The target was a UDP-glucosyltransferase from Pentapetalae.

Target sequence: METADVDQPLFSCHILAIPYPGRGHINPLMNLCKLIAATSTPNHLLQLSVIVTEEWFSFLKSEAKPDNIQFRTIPNVIPSEKDKAKDLLGFMKTVFTKMEAPVDSILDGVPKPNVILADSFLPWAVSIGERRNIPVASFWPMSATIFSLFYHYQLFLANGHFEANFTGTFSTVSC

Starting minibinder sequence: MRELTPEELEQARRAVRRPRELADLVIRGASEEEVAEFIREFAEEVLGSPLLRNSPFILDLTKGRHKAYPV

In silico complex, binder last:
């Protein structure tokens, strides 16, 4: 049984991962990326690029991560995280309208990823994949999604926009 | 690798389309009242589905291959 060690991988795979900007979305996606990264082998190398804003990179750069996960940054084209609660609709609008172009530009400067792994709250990532013929996997981050919906609902309730039959639903849903 | 039932798969497919609908609503400048009503309906949809409220998943959106994988 010859175990000739070939330094070249039999197959290499590059995943471009795109979280929605926010701790409740980034943490679950990073956890998934770490699970995927751990499946890398010499014969089947995996590299993951996680796209974050410059601000989020500054928050994340000191956290431990596998060597096969790298951050790639885009400019701070969305409001700061500390200002998010002041205008949640405006924050969402900038995510939906301002992040696509810089992310698309990263793809011009790197070898084509084999797959885009994107938060389900980034619908423009599907558009990028379609235009570039890159498969897209949409990630549903259960707990972050529920928190975001409840936060927006309570904010609108506090402003008197809705009468809340939904609060009964909250009291019966426990995670 | 658990397969979703047809009902669960349809719930997952509808759910991942809702952020696009929300984005379109916000981009066109819908009122706070319209957005809040959308969010209320979406929240009820999520909380009414054991899949959506309890399970992270990956939905493969590659054209012609719409499979979902619990994580």
């Amino acid at each position: 049984m010859e175990t000739a060690d070939v330094d070249q991988p039999l197959f290499s795979c590059h995943i471009l991962a795109i979280p929605y900007p926010g701790r409740g979305h980034i943490n679950p996606l990073m956890n998934l990326c770490k699970l995927i990264a751990a499946t890398s082998t010499p014969n089947h190398l995996l590299q993951l690029s996680v796209i974050v804003t410059e601000e989020w990179f500054s928050f994340l750069k000191s956290e431990a991560k596998p060597d096969n996960i790298q951050f790639r940054t885009i400019p701070n084209v969305i409001p700061s995280e500390k200002d998010k609660a002041k205008d949640l609709l405006g924050f969402m609008k900038t995510v939906f309208t301002k992040m696509e172009a810089p992310v698309d530009s990263i793809l011009d400067g790197v070898p084509k990823p084999n797959v885009i792994l994107a938060d389900s709250f980034l619908p423009w990532a599907v558009s990028i994949g379609e235009r570039r013929n890159i498969p897209v996997a949409s990630f549903w981050p259960m707990s972050a999604t529920i928190f975001s919906l409840f936060y927006h609902y309570q904010l609108f309730l506090a402003n008197g926009h809705f009468e809340a039959n939904f609060t009964g639903t909250f009291s019966t849903v426990s995670c | 690798m658990r397969e979703l039932t047809p009902e669960e798969l349809e719930q997952a497919r509808r759910a991942v389309r809702r952020p696009r609908e929300l984005a379109d609503l916000v981009i066109r400048g819908a009122s706070e009242e319209e957005v809040a009503e959308f969010i209320r309906e979406f929240a009820e949809e999520v909380l009414g589905s054991p899949l959506l409220r309890n399970s992270p998943f990956i939905l493969d959106l590659t054209k012609g291959r719409h499979k979902a994988y619990p994580v």

None of these binders was made or assayed; all structures and effects on binding are computed predictions.

## Design 1

Three binder substitutions were combined: Glu44→Asn, Phe57→Asn and Leu59→Phe. Glu44, in helix 2, had touched target Phe166. Strand residues Phe57 and Leu59 had formed backbone hydrogen bonds with target Trp140 and Ser138, respectively, and Phe57 also lay against Trp140.

Predicted binding was essentially unchanged, and the parent sequence was kept. The pose shifted, but the backbone bonds persisted. Asn44 and Asn57 lost their predecessors' packing, while Phe59 reached target Trp140, possibly compensating.

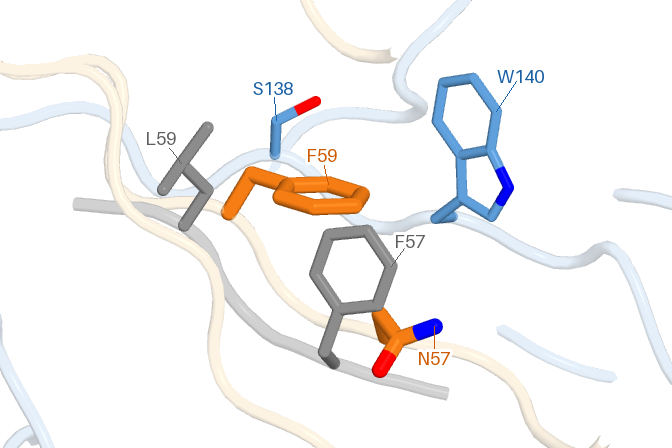
Leu59→Phe and Phe57→Asn near target Ser138 and Trp140, with the old binder superimposed on the new pose (old side chains gray, new orange, target residues blue). The close-ups each come from a single predicted structure, whose polar contacts are dashed; the discussion ignores those that don't recur across predictions.

## Design 2

The binder received Ile39→Pro and Leu52→Phe. Ile39, in helix 2, had contacted target His152 and Phe156; Leu52, in helix 3, had engaged target Trp140 through packing and a backbone hydrogen bond.

The pair was predicted to be deleterious and was dropped. In a shifted pose, Pro39 made no stable contact, and Phe52 touched Trp140 without the hydrogen bond. Proline may have distorted helix 2, although neither substitution was examined alone.

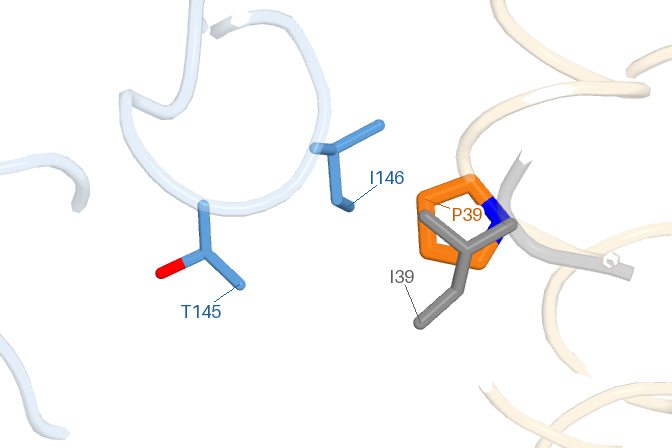
Ile39→Pro with target Thr145 and Ile146, the old binder superimposed on the new pose.

## Design 3

Glu32→Pro replaced a residue in binder helix 2 that had hydrogen-bonded to target His161.

The substitution was predicted to be neutral and was not retained. The binder shifted, and Pro32 rested against target Leu89. This nonpolar contact may have offset the lost hydrogen bond.

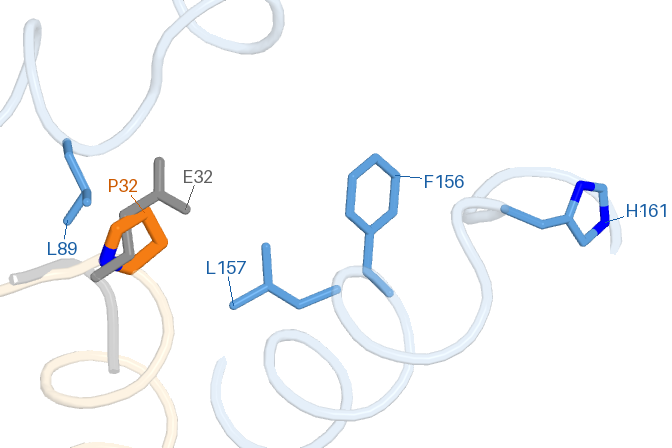
Glu32→Pro with target Leu89, Phe156, Leu157 and His161.

## Design 4

This binder carried Phe42→Asn, Asn54→Val and Pro56→Leu. Phe42, in helix 2, had nestled among target Phe121, Trp140 and Leu149. Loop residue Pro56 had contacted target Met142, which Asn54 in helix 3 only grazed.

Predicted binding was sharply reduced, and the parent sequence stood. No reliable bound arrangement emerged. Removing an aromatic ring from a hydrophobic cluster was a plausible cause, but the other substitutions could have contributed.

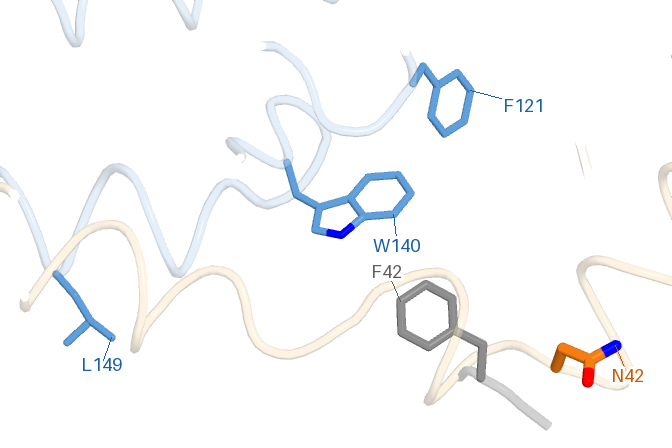
Phe42→Asn with target Phe121, Trp140 and Leu149.

## Design 5

Ile27→Thr in binder helix 1 was paired with Ala36→Ile in helix 2. Ile27 had touched target Phe96 and Thr97, and Ala36 had touched target Phe156 and Phe162.

Predicted affinity stayed about the same, so neither was kept. Thr27 held only the Thr97 contact, and Ile36 merely brushed target Tyr153. The lost aromatic contacts apparently contributed little in this setting.

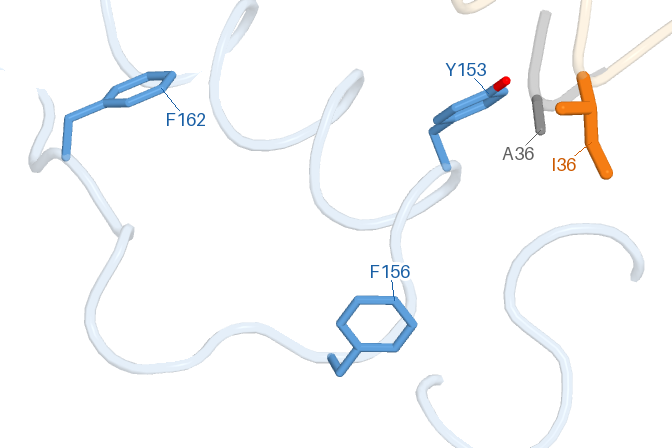
Ala36→Ile with target Tyr153, Phe156 and Phe162.

## Design 6

Ala43→Met lengthened a side chain in binder helix 2 that had made marginal contact with target Leu149.

The effect on predicted binding was neutral, and alanine was retained. Met43 found no lasting partner on the target, suggesting that its extra hydrophobic surface went unused.

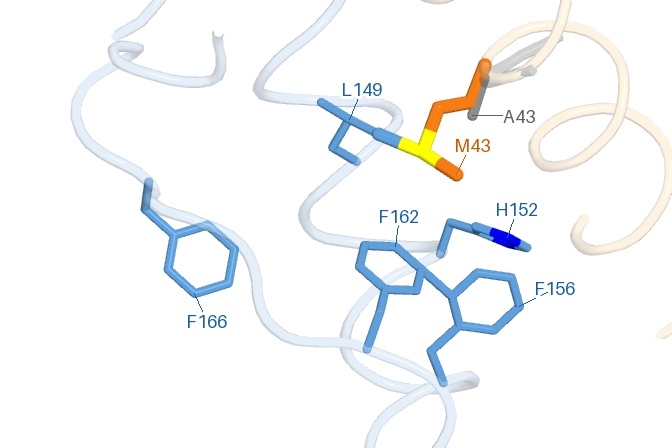
Ala43→Met with target Leu149, His152, Phe156, Phe162 and Phe166.

## Design 7

In binder helix 1, Pro19→Met replaced a residue lying against target Ser120 and Phe121.

Predicted binding was effectively unchanged, leaving the parent sequence in place. Met19 touched the same residues, and binder Thr62 gained contact with target Pro135. However, binder Phe42 lost target Phe121, and binder Arg20 lost its hydrogen bond to the target Pro123 backbone. These losses may have cancelled any advantage of a better helix former.

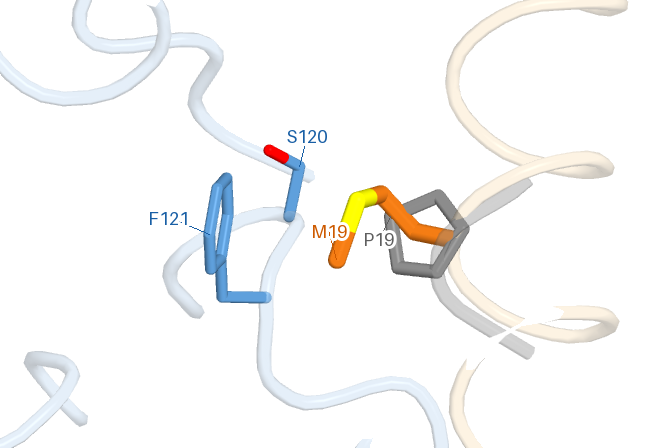
Pro19→Met with target Ser120 and Phe121.

## Design 8

Leu61→Gln altered the loop following the binder's strand. Leu61 had formed a backbone hydrogen bond with target Val136 and touched target Ser138.

The substitution was predicted to improve binding, and this design became the parent sequence. Gln61 preserved the backbone bond, fitted against target Val126, Val136 and Ser138, and added a hydrogen bond to Ser138. Binder Thr62 also reached target Pro135. Glutamine probably suited this mixed surface because its methylene groups could lie against the valines while its amide paired with the serine.

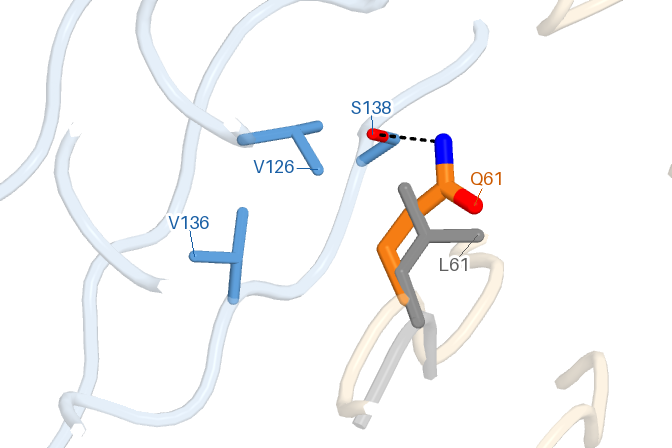
Leu61→Gln with target Val126, Val136 and Ser138.

## Design 9

The binder substitutions were Arg20→Lys in helix 1 and Ile58→Val in the strand. Arg20 had rested on target Pro123, hydrogen-bonding to its backbone and to target Ser127. Ile58 had contacted target Leu32 and Ala137.

Together they were predicted to be neutral and were not carried forward. Lys20 still touched Pro123 but lacked the hydrogen bonds, while Val58 met target Leu117 and Ala137. Binder helix 2 gained contact with target Tyr153 and lost others. The arginine's bonds thus appeared dispensable, and valine seemed to preserve adequate hydrophobic packing.

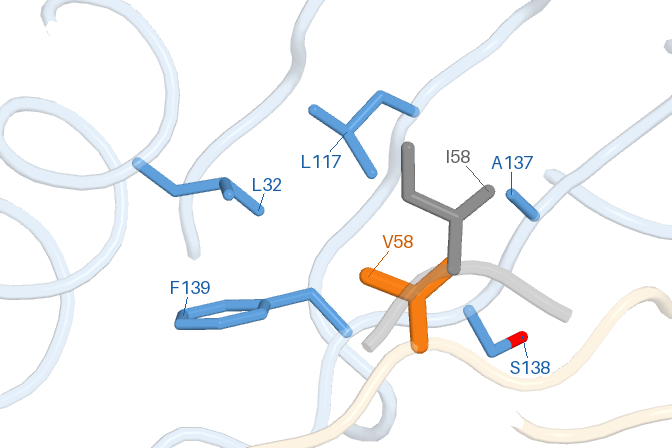
Ile58→Val with target Leu32, Leu117, Ala137, Ser138 and Phe139.

## Design 10

Ser55→Pro, Phe57→Gly and Leu59→Val changed the binder's strand and the preceding loop. Ser55 had lightly touched target Trp140 and Met142. Phe57 had lain against Trp140 and paired with its backbone, while Leu59 paired with target Ser138.

Predicted affinity was far lower, and the design was discarded. The backbone bonds survived in a shifted pose, with Pro55 against target Ser148 and Leu149 and Val59 against target Phe150. Because Asn57 had been tolerated in design 1, loss of the ring seemed an incomplete explanation. Glycine may have loosened the strand, with no Phe59 to compensate, or proline may have redirected the loop.

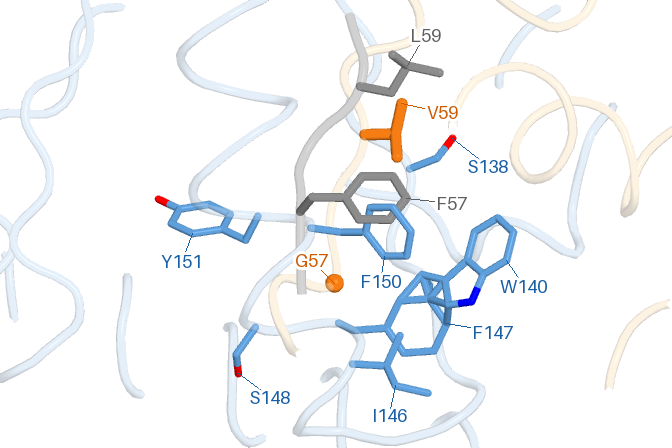
Phe57→Gly and Leu59→Val with target residues including Ser138, Trp140 and Phe150, the old binder superimposed on the new pose.

## Design 11

Ala15→Gly in helix 1 and Leu52→Ile in helix 3 changed binder residues that had both contacted target Trp140, Leu52 also through a backbone hydrogen bond.

The combination was predicted to impair binding and was not kept. Ile52 maintained leucine's interactions, whereas Gly15 only skimmed target Ser120 and Trp140. Among other changes, binder Gln61 lost its packing against target Val136. Glycine's missing methyl group and low helix propensity offered a likely explanation, though its effect was not isolated.

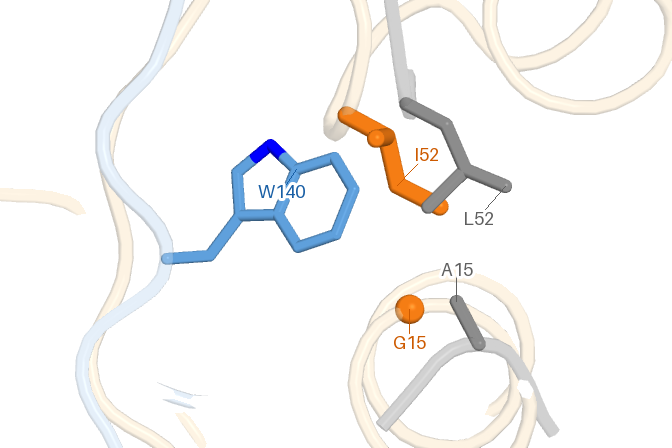
Leu52→Ile and Ala15→Gly with target Trp140.

## Design 12

Pro19→Ala and Arg20→Lys changed adjacent residues in binder helix 1. Pro19 had contacted target Ser120 and Phe121; Arg20 had touched target Pro123 and hydrogen-bonded to its backbone and to target Ser127.

Predicted affinity increased, and both substitutions entered the parent sequence. Ala19 and Lys20 kept the packing, without the hydrogen bonds. As the pose shifted, binder Leu22 moved from target Phe96 to Phe121, and binder Ala23 and Val26 gained target Pro123 and Met92, respectively. Since earlier designs containing Met19 or Lys20 had been neutral, a residue both small and helix-favoring at position 19 may have seated the helix better. A joint effect remained possible.

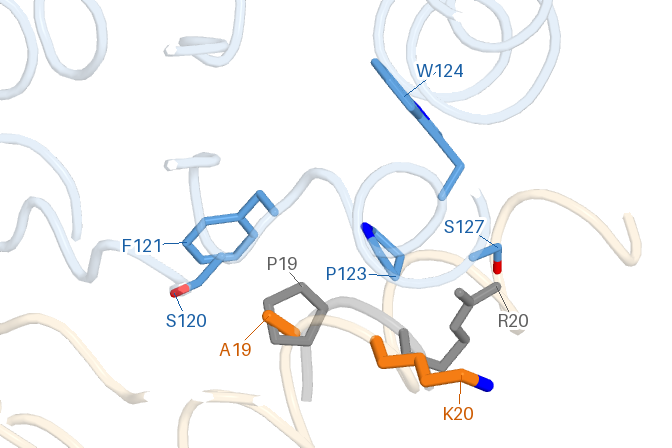
Pro19→Ala and Arg20→Lys with target Ser120, Phe121, Pro123, Trp124 and Ser127.

## Design 13

Ile58→Asp replaced the binder strand residue that had sat against target Leu32 and Ala137.

This substitution was predicted to be strongly deleterious, and isoleucine stayed. The binder could no longer be placed on the target with confidence. Burying a carboxylate against nonpolar side chains was probably costly, and aspartate also favors strands less than isoleucine or the valine tolerated in design 9.

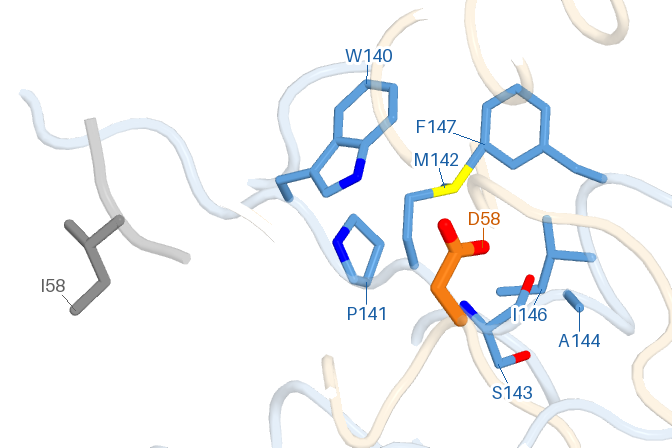
Ile58→Asp superimposed on the earlier design's pose, with target residues including Trp140, Met142, Ile146 and Phe147.

## Design 14

Ser55→Thr added a methyl group to a binder loop residue that had grazed target Trp140 and Met142.

Predicted affinity showed no clear change, and the parent sequence was kept. Thr55 made only glancing contact with Trp140, probably too peripheral for so small a change to matter.

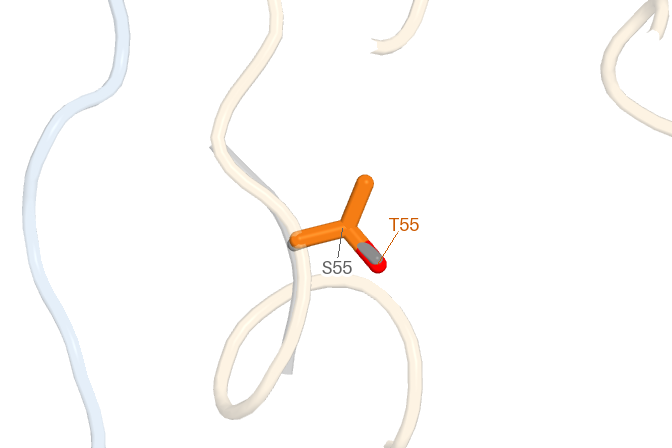
Ser55→Thr, with no target residue near enough to be drawn.

## Design 15

The binder received Leu47→Glu, Leu51→Phe and Ser55→Thr. In the parent sequence, neither Leu47 in helix 2 nor Leu51 in helix 3 had contacted the target consistently, and Ser55 had only brushed target Trp140 and Met142.

Predicted binding was improved, and all three were adopted. Glu47 lay against target Phe147, perhaps through its methylene groups; Phe51 made no stable contact, and Thr55 remained marginal. Since Ser55→Thr alone had been neutral, the gain probably involved position 47 or 51, but the contacts did not fully explain it.

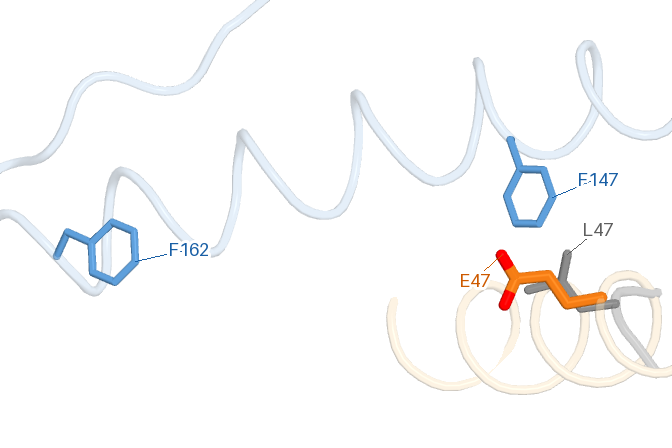
Leu47→Glu with target Phe147 and Phe162.

## Best design and predicted preferences

Design 15 was the best overall, with a confidently modelled interface and much higher predicted affinity than the starting binder. It carried Pro19→Ala, Arg20→Lys, Leu47→Glu, Leu51→Phe, Ser55→Thr and Leu61→Gln.

Final sequence: MRELTPEELEQARRAVRRAKELADLVIRGASEEEVAEFIREFAEEVEGSPFLRNTPFILDQTKGRHKAYPV

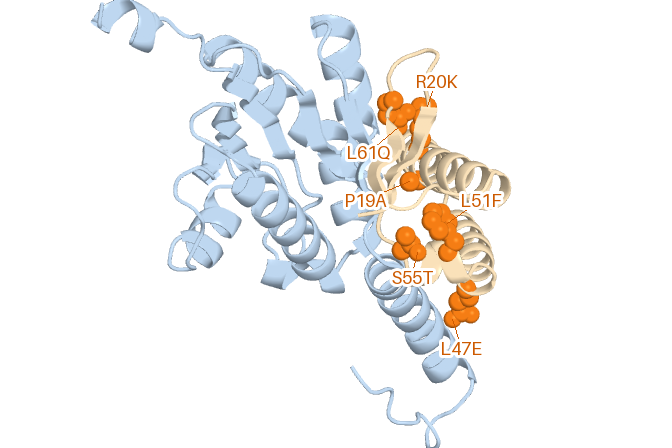
The whole final complex, with the target pale blue, the binder pale orange and side chains that differ from the start as orange spheres.

The predictions favored a binder whose residues 57, 59 and 61 paired through the backbone with target Trp140, Ser138 and Val136. Along this segment, they favored a branched hydrophobic residue at position 58, which ended against target Phe139, and glutamine at 61, which combined packing with a hydrogen bond to Ser138. These two positions had the clearest evidence, from single substitutions.

On the helices, the predictions favored largely nonpolar faces. Binder Ala15, Ala19, Leu22, Phe42 and Val46 covered the patch formed by target Ser120, Phe121 and Trp140. Binder Ala23, Val26 and Ile27 gathered around target Phe96, and binder Ile39 met target Phe150 and Tyr153. Small residues appeared to suit positions 15 and 19, and an aromatic ring position 42, while extra bulk at 19, 36 or 43 brought no predicted gain.

The predictions argued most directly against aspartate at binder position 58. With less certainty, because they were tried only in combinations, they also disfavored asparagine at 42, proline at 39 or 55, and glycine at 15 or 57.